# Reading a minibinder interface on an Lcl C-terminal domain

The surface this binder covers, on a bacterial Lcl C-terminal domain-containing protein, is a patch of strands and loops rich in tyrosine, with charged side chains scattered around it. The binder is a helical protein of 79 residues that meets the patch mainly through its third and fourth helices. Structures and binding changes here all come from a computational model, and none has been observed experimentally.

Target sequence: MADRFELVDKMAVLDRETGLMWQREASAERMPWGDGAACIARLNTSGYAGFSDWRFPTRDELAGLILAEEDRQSGLYIDPLFGTQRNCWTSTQSEHHKACYVDFYYGDVYLIEENYANHFVRAVRTQRAG

Starting binder: MSKIEKLEEIIELLKKYIKEEEVTEEEVEEVYEKASNVGLKKDDAALINDIMTGEGVDGKEKAKYALVLISNIYKKELK

In silico complex, binder last:
């Protein structure tokens, strides 16, 4: 029936349910949480997919991409229009220098020390109505 | 030992160490060695490596993060 996700210029994915537009592939490299802002800044400087208002997604925004059931082909809890990066950071922090990330292989949100792990970053922007 | 039995052993070891007042570098190294012999998927192995070799994180926190990850892997292996 209605497709929730729409591929935009082969580089981004529009989520019609939320009005958010996502980087289709996450970052090319995993990185410490603290490098995420610079990663986003580079997308904006380059005009990724023709936009310059990319930002670091919150926990709730990125978790909103988690499917109720895994995709049979990829084994991931994310729509197959997206790239296959499993672990992606969010901008949401917790006490003691921890940050939230989503692991699409397990379909859940996790907490880990900001400098302890390296994860991908999948940028988001709010699609304007007009 | 089977993959499942190896994971169970690691989980029991981590549960034991986390109850201690401190988790030593020797205990962290033991867990890392055992995890390295499980045959983990690439991304799981990468995260375990990051966890076990992480700078500036004490052994108890490493053990707690490892327990979460290994438990997830174990649950997935069961079905």
């Amino acid at each position: 029936m209605a497709d929730r996700f729409e591929l935009v210029d082969k580089m981004a994915v529009l989520d019609r349910e939320t009005g958010l537009m996502w980087q289709r592939e996450a970052s090319a490299e995993r990185m410490p949480w603290g490098d995420g802002a610079a990663c986003i800044a580079r997308l904006n400087t380059s005009g990724y997919a023709g936009f310059s208002d990319w930002r670091f997604p919150t926990r709730d925004e990125l978790a909103g991409l988690i499917l109720a059931e895994e995709d049979r082909q990829s084994g991931l809890y994310i729509d197959p229009l997206f790239g296959t990066q499993r672990n992606c950071w969010t901008s949401t922090q917790s006490e003691h220098h921890k940050a939230c990330y989503v692991d699409f292989y397990y379909g859940d949100v996790y907490l880990i020390e900001e400098n302890y792990a390296n994860h991908f970053v999948r940028a988001v922007r709010t699609q304007r109505a007009g | 030992m089977s993959k499942i039995e190896k994971l169970e052993e690691i989980i029991e070891l981590l549960k034991k160490y986390i109850k201690e007042e401190e988790v030593t570098e020797e205990e962290v190294e033991e867990v890392y060695e055992k995890a390295s012999n499980v045959g983990l998927k690439k991304d799981d192995a990468a995260l375990i490596n990051d966890i076990m070799t992480g700078e500036g994180v004490d052994g108890k926190e490493k053990a707690k993060y490892a327990l979460v990850l290994i438990s997830n892997i174990y649950k997935k292996e069961l079905k």

The target's strands present Lys98, Tyr101, Tyr110, Ile112 and Glu113, while its loops supply Arg30, Glu70, Arg86, Tyr105, Tyr106, Tyr116, Asn118 and His119. All mutations are in the binder. Each design is built on and compared with the reference, meaning the best design so far, which is initially the starting binder.

## The patch around target Lys98 and Tyr116

Y65D is predicted to strengthen binding greatly. On helix 4, the original Tyr65 lies against target Ile112, Glu113 and Tyr116 and hydrogen-bonds to the Glu113 backbone. Asp65 keeps that bond and the Ile112 contact, while adding a salt bridge to target Lys98 and a hydrogen bond to Tyr116. Binder Leu47 also reaches target Ile112. A compact carboxylate with several polar partners apparently suits this spot better than a ring. This design becomes the reference.

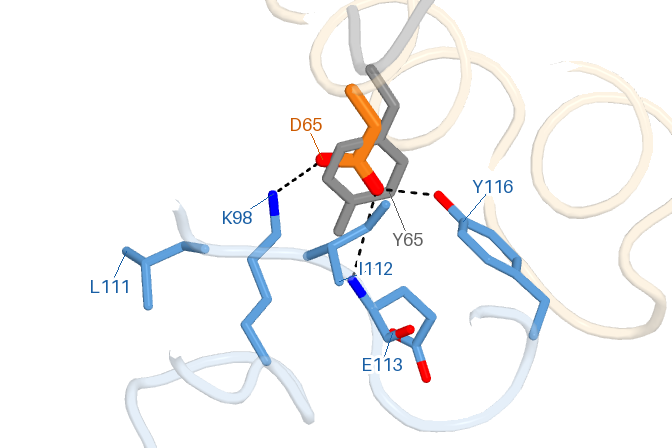
Y65D beside target Lys98, Ile112, Glu113 and Tyr116, with the old side chain in gray, the new one in orange and target residues in blue. Each close-up shows one of several predicted models, with close polar atoms joined by dashes; the text counts only contacts that most of the models share.

## The Arg30 and Arg86 side and its surroundings

With K41H/D43S, computed binding goes down. Lys41, in a binder loop, rests against target Tyr105, which histidine only grazes. Ser43 hydrogen-bonds to target Arg86 but lacks the salt bridge that Asp43 makes to target Arg30 in this reference, although binder Asp50 picks one up. Either the looser ring contact or the lost charge could be responsible, and neither mutation is kept.

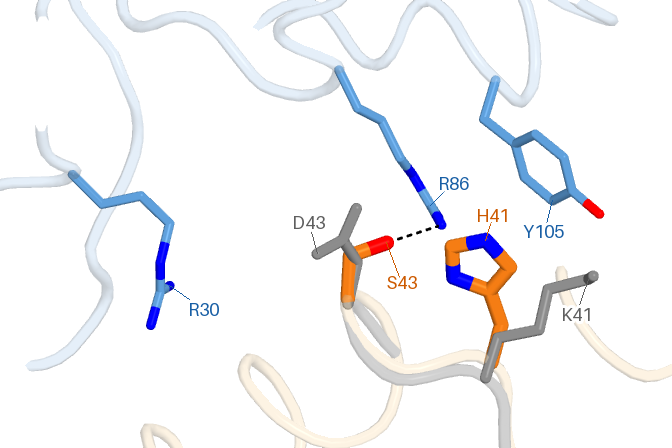
K41H and D43S with target Arg30, Arg86 and Tyr105.

D50Y/D65F is expected to be a much weaker binder. The model cannot place it reliably, so there are no new contacts to interpret. In the reference, binder Asp50 hydrogen-bonds to target Asn118, and Asp65 holds its polar network around target Lys98. Phenylalanine cannot supply those side-chain bonds, a plausible cost, though Tyr50 may contribute too.

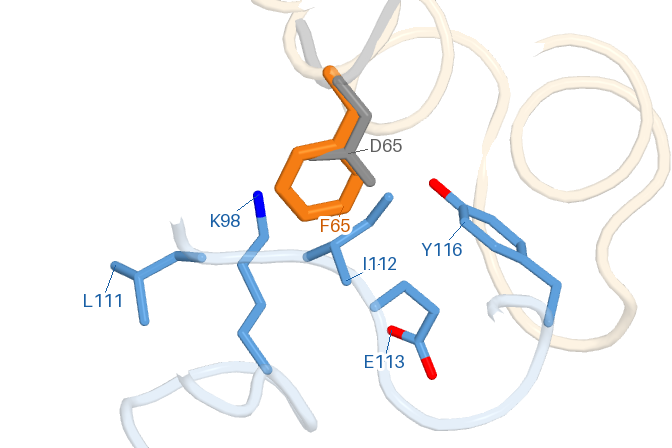
D65F laid onto the reference pose, near target Lys98, Ile112, Glu113 and Tyr116.

For D44N/E61D, the modelled interaction gets far weaker, and the binder's position is again uncertain. Both swaps look conservative, yet each disturbs a salt bridge. Asn44 lacks the charge that pairs Asp44 with target Arg86, and Asp61 has less reach than Glu61 toward target Lys98. Their separate costs are unknown.

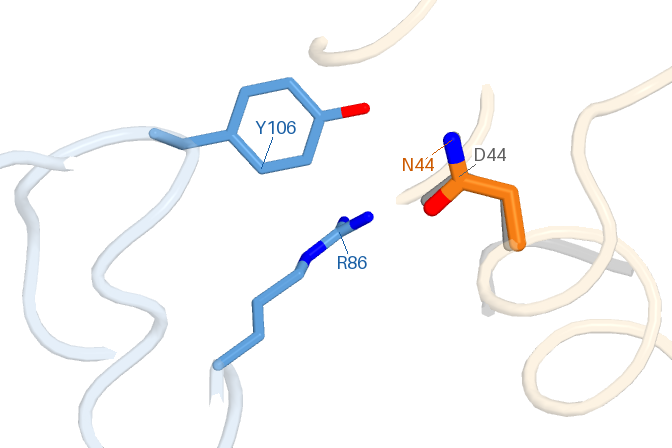
D44N laid onto the reference pose, beside target Arg86 and Tyr106.

K41I/A46E is computed to be favorable. Ile41 preserves the contact with target Tyr105 using a wholly nonpolar side chain. On helix 3, Ala46 hardly reaches target Arg30, whereas Glu46 forms a salt bridge with it. Binder Lys76 loses a hydrogen bond to the Tyr105 backbone, but the pair seems to more than compensate. Both mutations enter the reference, with the credit undivided.

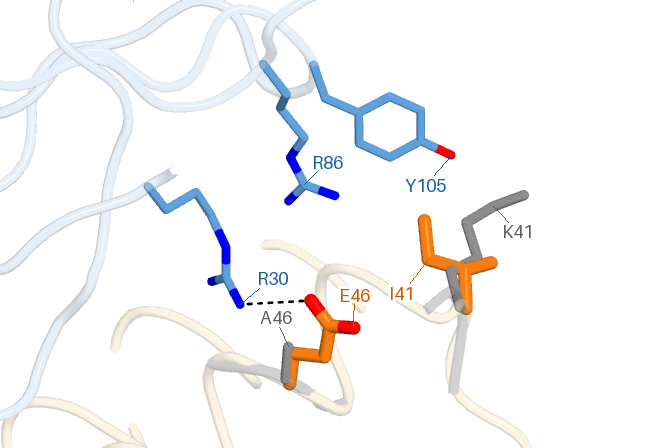
K41I and A46E with target Arg30, Arg86 and Tyr105.

## The outer scaffold and the Tyr105–Tyr106 edge

K15E leaves predicted binding essentially unchanged. Position 15 is on helix 1, where neither lysine nor glutamate makes a lasting contact with the target. Reversing a charge this far from the interface seems to matter little, and the reference keeps Lys15.

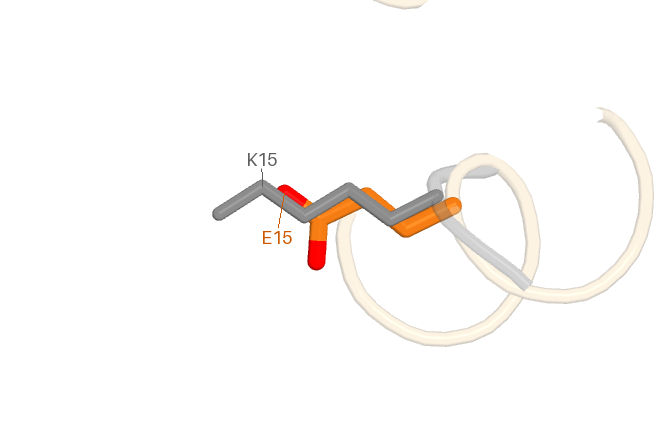
K15E, with no target residue near enough to be drawn.

Computed binding drops sharply with I41H/K76L. His41 gives up the isoleucine's contact with target Tyr105 and only brushes Arg86. Leu76, on helix 4, still lies against target Tyr105 and Tyr106 but cannot make the lysine's salt bridge to target Glu70. Both changes remove an interaction around the same tyrosine, which may explain the size of the drop.

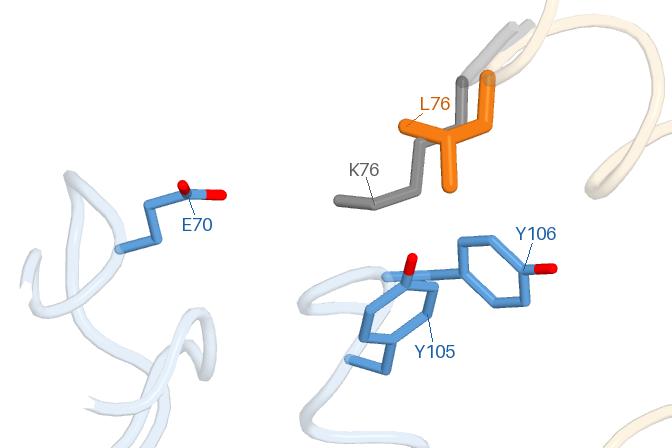
K76L beside target Glu70, Tyr105 and Tyr106.

E21P/I73V is predicted to strengthen binding. Loop position 21 has no persistent target contact before or after, and Val73, like Ile73, merely skims target Tyr106. The one gain is indirect, as binder Asp44 now nestles against Tyr106. Proline might stiffen the loop, or valine might let helix 4 settle differently, but the contacts do not really explain the result. Both mutations are carried forward.

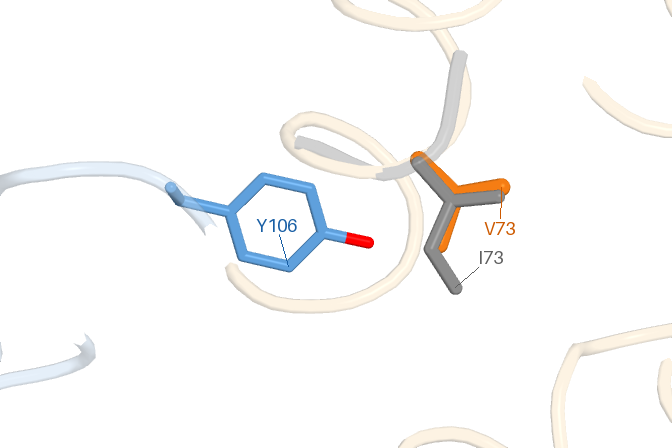
I73V next to target Tyr106.

## Helix 3 and the center of the patch

The modelled interaction gets weaker with E46H/L47Q. His46 has no stable target partner, so the salt bridge to Arg30 disappears. Leu47 sits against target Ile112 and His119, whereas Gln47 keeps the first contact, loses the second and hydrogen-bonds to target Tyr101. That new bond apparently does not repay the lost charge pair and nonpolar contact.

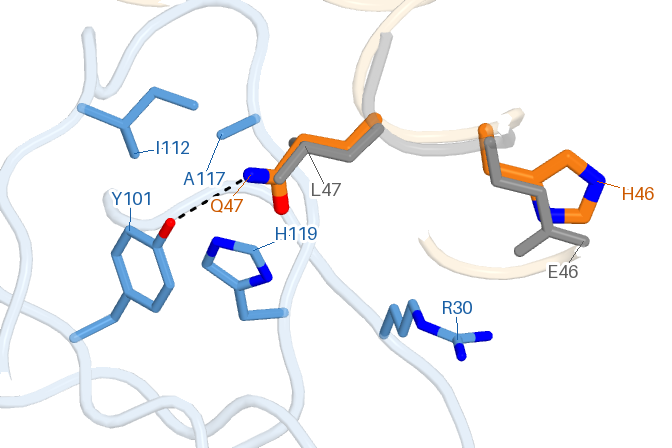
E46H and L47Q among target Arg30, Tyr101, Ile112 and His119.

L47R/D50Y is computed to be strongly unfavorable. The binder shifts, and Arg47 leaves the leucine's site to hydrogen-bond with target Tyr101 and Tyr110 and pair with Asp103, which brings it near the like charge of target Arg86. Tyr50 trades the hydrogen bond to target Asn118 for contacts with Ile112, Glu113 and Tyr116. Meanwhile, binder Ile41 loses target Tyr105 and binder Glu46 loses Arg30. New contacts can be misleading when established ones are sacrificed to make them.

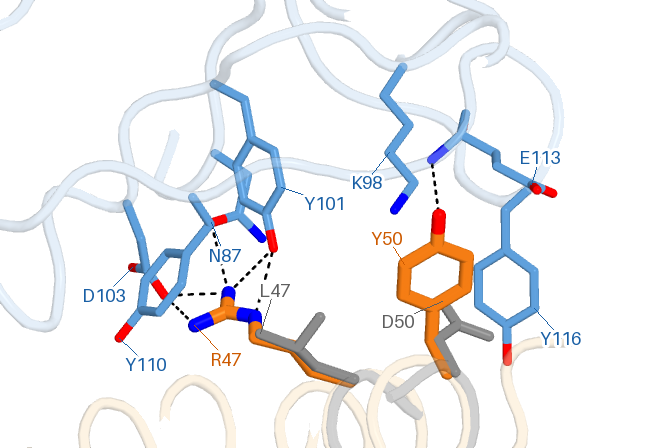
L47R and D50Y, with the old binder laid onto the new pose, near target Tyr101, Asp103, Tyr110, Glu113 and Tyr116.

D43W is expected to be a weaker binder. In the current reference, Asp43 simply rests against target Arg86, while tryptophan spreads across Arg30, Arg86 and Phe120. Covering more surface does not help here, perhaps because an acid beside two arginines offers attraction even without a steady salt bridge. That would also fit the earlier design containing Ser43.

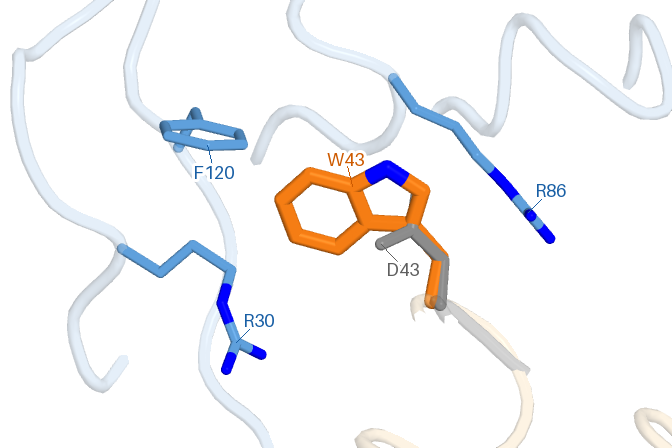
D43W against target Arg30, Arg86 and Phe120.

D44E/V68T is predicted to weaken binding. Glu44 retains the salt bridge to target Arg86 and the hydrogen bond to Tyr106, but loses the aspartate's snug contact with that ring. Thr68 still meets target Tyr110, with a hydroxyl in place of one valine methyl. Binder Asp43 gains a salt bridge to Arg86, so the loss may reflect poorer fit against one or both tyrosines.

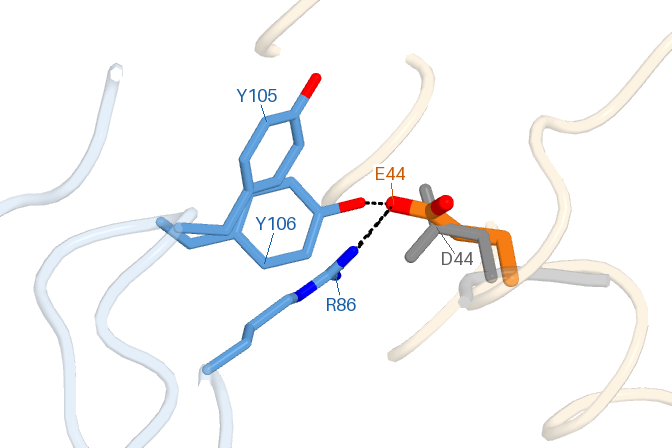
D44E with target Arg86, Tyr105 and Tyr106.

## Helix 4 and the flanking loops

Computed binding holds about level with K79L. The binder's terminal lysine has only a glancing contact with target Tyr77, and leucine makes no steady contact at all. Little seems to be at stake here in this reference, which keeps Lys79.

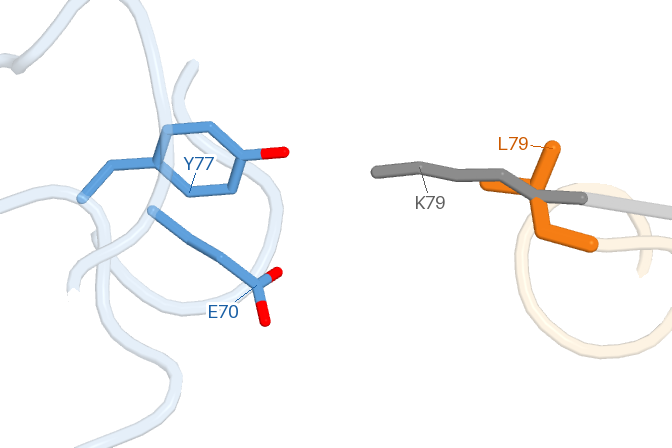
K79L near target Glu70 and Tyr77.

With V73M/K76V, the modelled interaction gets much weaker, and no dependable binding arrangement emerges. Valine at 76 cannot pair with target Glu70 and has less reach toward Tyr105 and Tyr106. Methionine adds length at 73, where valine only just meets Tyr106. Lost anchoring and crowding are both possible, but neither can be confirmed.

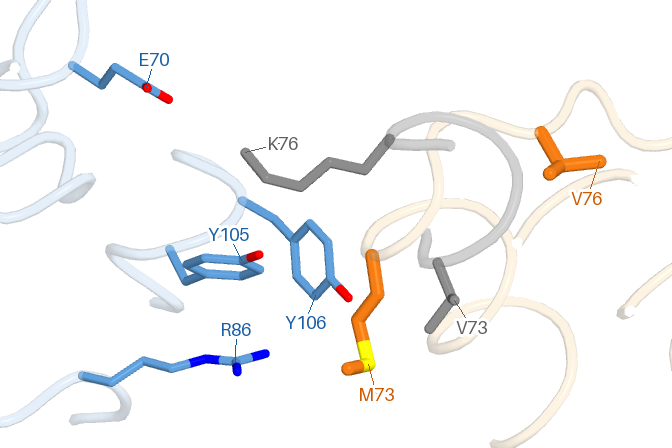
V73M and K76V laid onto the reference pose, near target Glu70, Arg86, Tyr105 and Tyr106.

N72E makes no appreciable difference to predicted binding. Like Asn72, glutamate lies against target Tyr106 and Tyr110 and hydrogen-bonds to the latter. It also brings a negative charge near target Asp108, without an evident net penalty. The preserved tyrosine contacts probably explain the tolerance, and Asn72 stays.

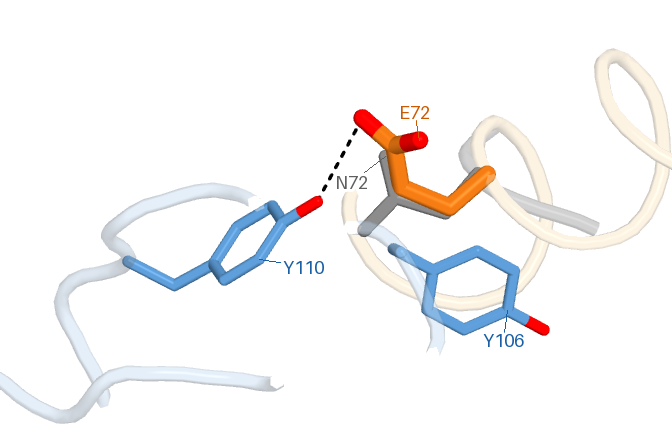
N72E beside target Tyr106 and Tyr110.

G54P is computed to be roughly neutral. Proline in this binder loop makes a fuller contact with target Tyr116 than glycine does, and small gains appear at target Ala117 and His96. However, binder Ile51 loses Tyr116, Leu47 loses Ile112, and Asp50 loses its bond to Asn118. The changes appear to cancel, so Gly54 remains.

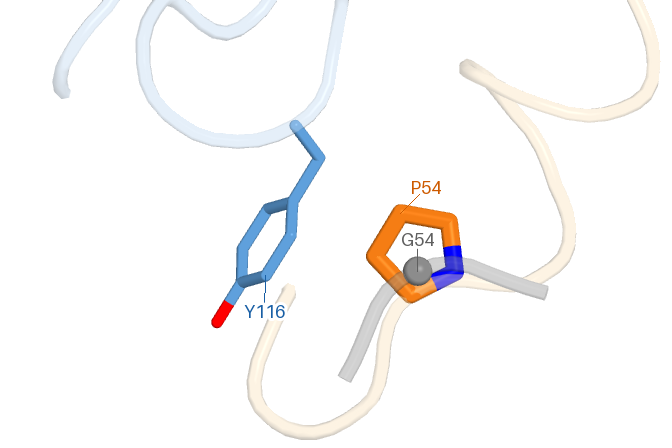
G54P beside target Tyr116.

V68L/V73A is predicted to weaken binding substantially. Leu68 still contacts target Tyr110, and the Ala73 backbone gains a hydrogen bond to target Tyr106. Further along the interface, though, binder Asp65 loses its bond to the backbone of target Glu113. Changing side-chain sizes at two points may reseat helix 4 enough to strain that network.

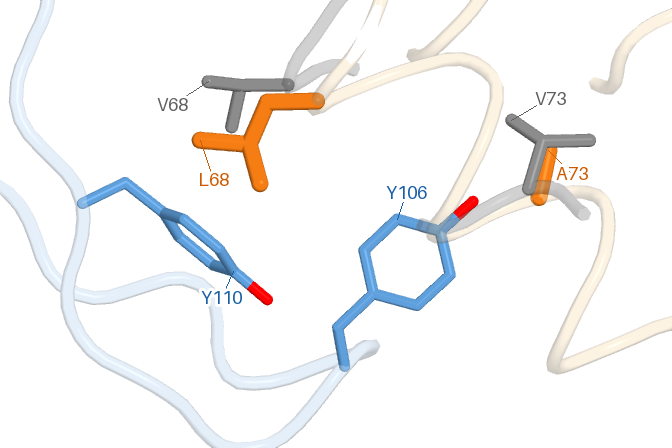
V68L and V73A with target Tyr106 and Tyr110.

Computed binding goes down for I41Y/V68I. Despite its size, Tyr41 makes only slight contact with target Tyr105, where isoleucine sits closely. Ile68 keeps the contact with target Tyr110, while binder Asp44 loses its close fit against Tyr106. A looser hold on this tyrosine pair is a reasonable explanation, though either mutation could contribute.

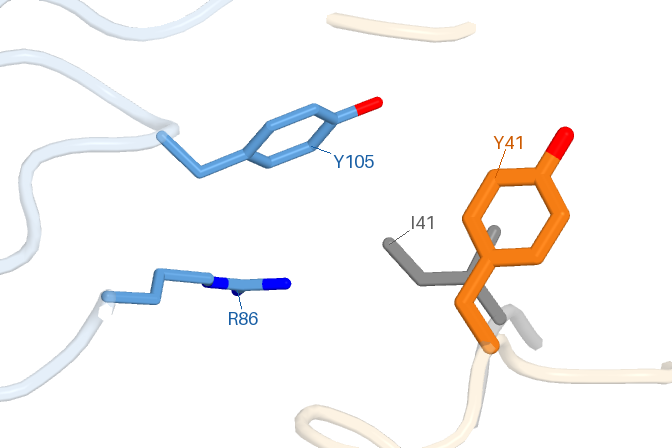
I41Y near target Arg86 and Tyr105.

K76H is expected to bind about as well as the reference. Histidine keeps the contacts with target Tyr105 and Tyr106 but drops the salt bridge to Glu70, which binder Lys79 takes over. That rescue may explain the tolerance, since none appears in the design containing Leu76. The reference retains Lys76.

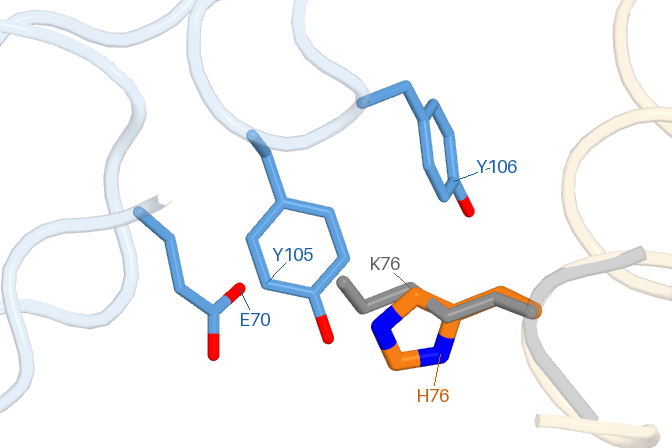
K76H with target Glu70, Tyr105 and Tyr106.

## The whole interface

The best design carries E21P/K41I/A46E/Y65D/I73V. It is predicted to bind far more strongly than the starting binder, and the model is confident about its interface.

Final binder: MSKIEKLEEIIELLKKYIKEPEVTEEEVEEVYEKASNVGLIKDDAELINDIMTGEGVDGKEKAKDALVLISNVYKKELK

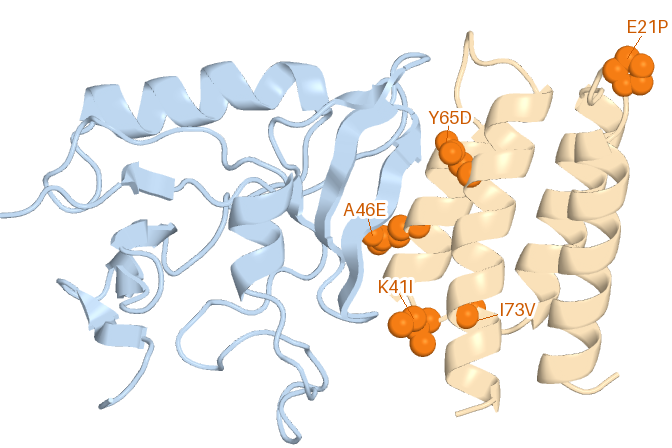
The final complex, with the target in pale blue, the binder in pale orange and side chains that differ from the start as orange spheres.

The predictions favor acids facing the target's basic residues. The clearest case is binder Asp65, which pairs with target Lys98 and hydrogen-bonds to Tyr116 and the Glu113 backbone. Binder Glu61 shares Lys98, Asp44 meets target Arg86 and Tyr106, Glu46 reaches target Arg30, and Asp43 lies beside Arg86. Binder Asp50 adds a hydrogen bond to target Asn118.

Between these charges, the model favors modest aliphatic side chains: binder Ile41 on target Tyr105, Leu47 on Ile112 and His119, and Val68 on Tyr110. Binder Ile51 and Val57 cover target Tyr116, though neither is varied. Position 72 accepts asparagine or glutamate as a hydrogen-bond partner for target Tyr110. Position 76 suits a side chain that covers target Tyr105 and Tyr106, with a lysine there or nearby for Glu70.

The computed results argue against aromatic rings at binder positions 41, 43, 50 and 65, polar replacements for Leu47, aliphatic replacements for Lys76, and changes to Asp44, Glu61, Val68 or Val73. Only the warnings at 43 and 65 rest on single mutations, so the others are less certain. Overall, the predictions favor matched charges and a close fit to the target's tyrosines over added bulk.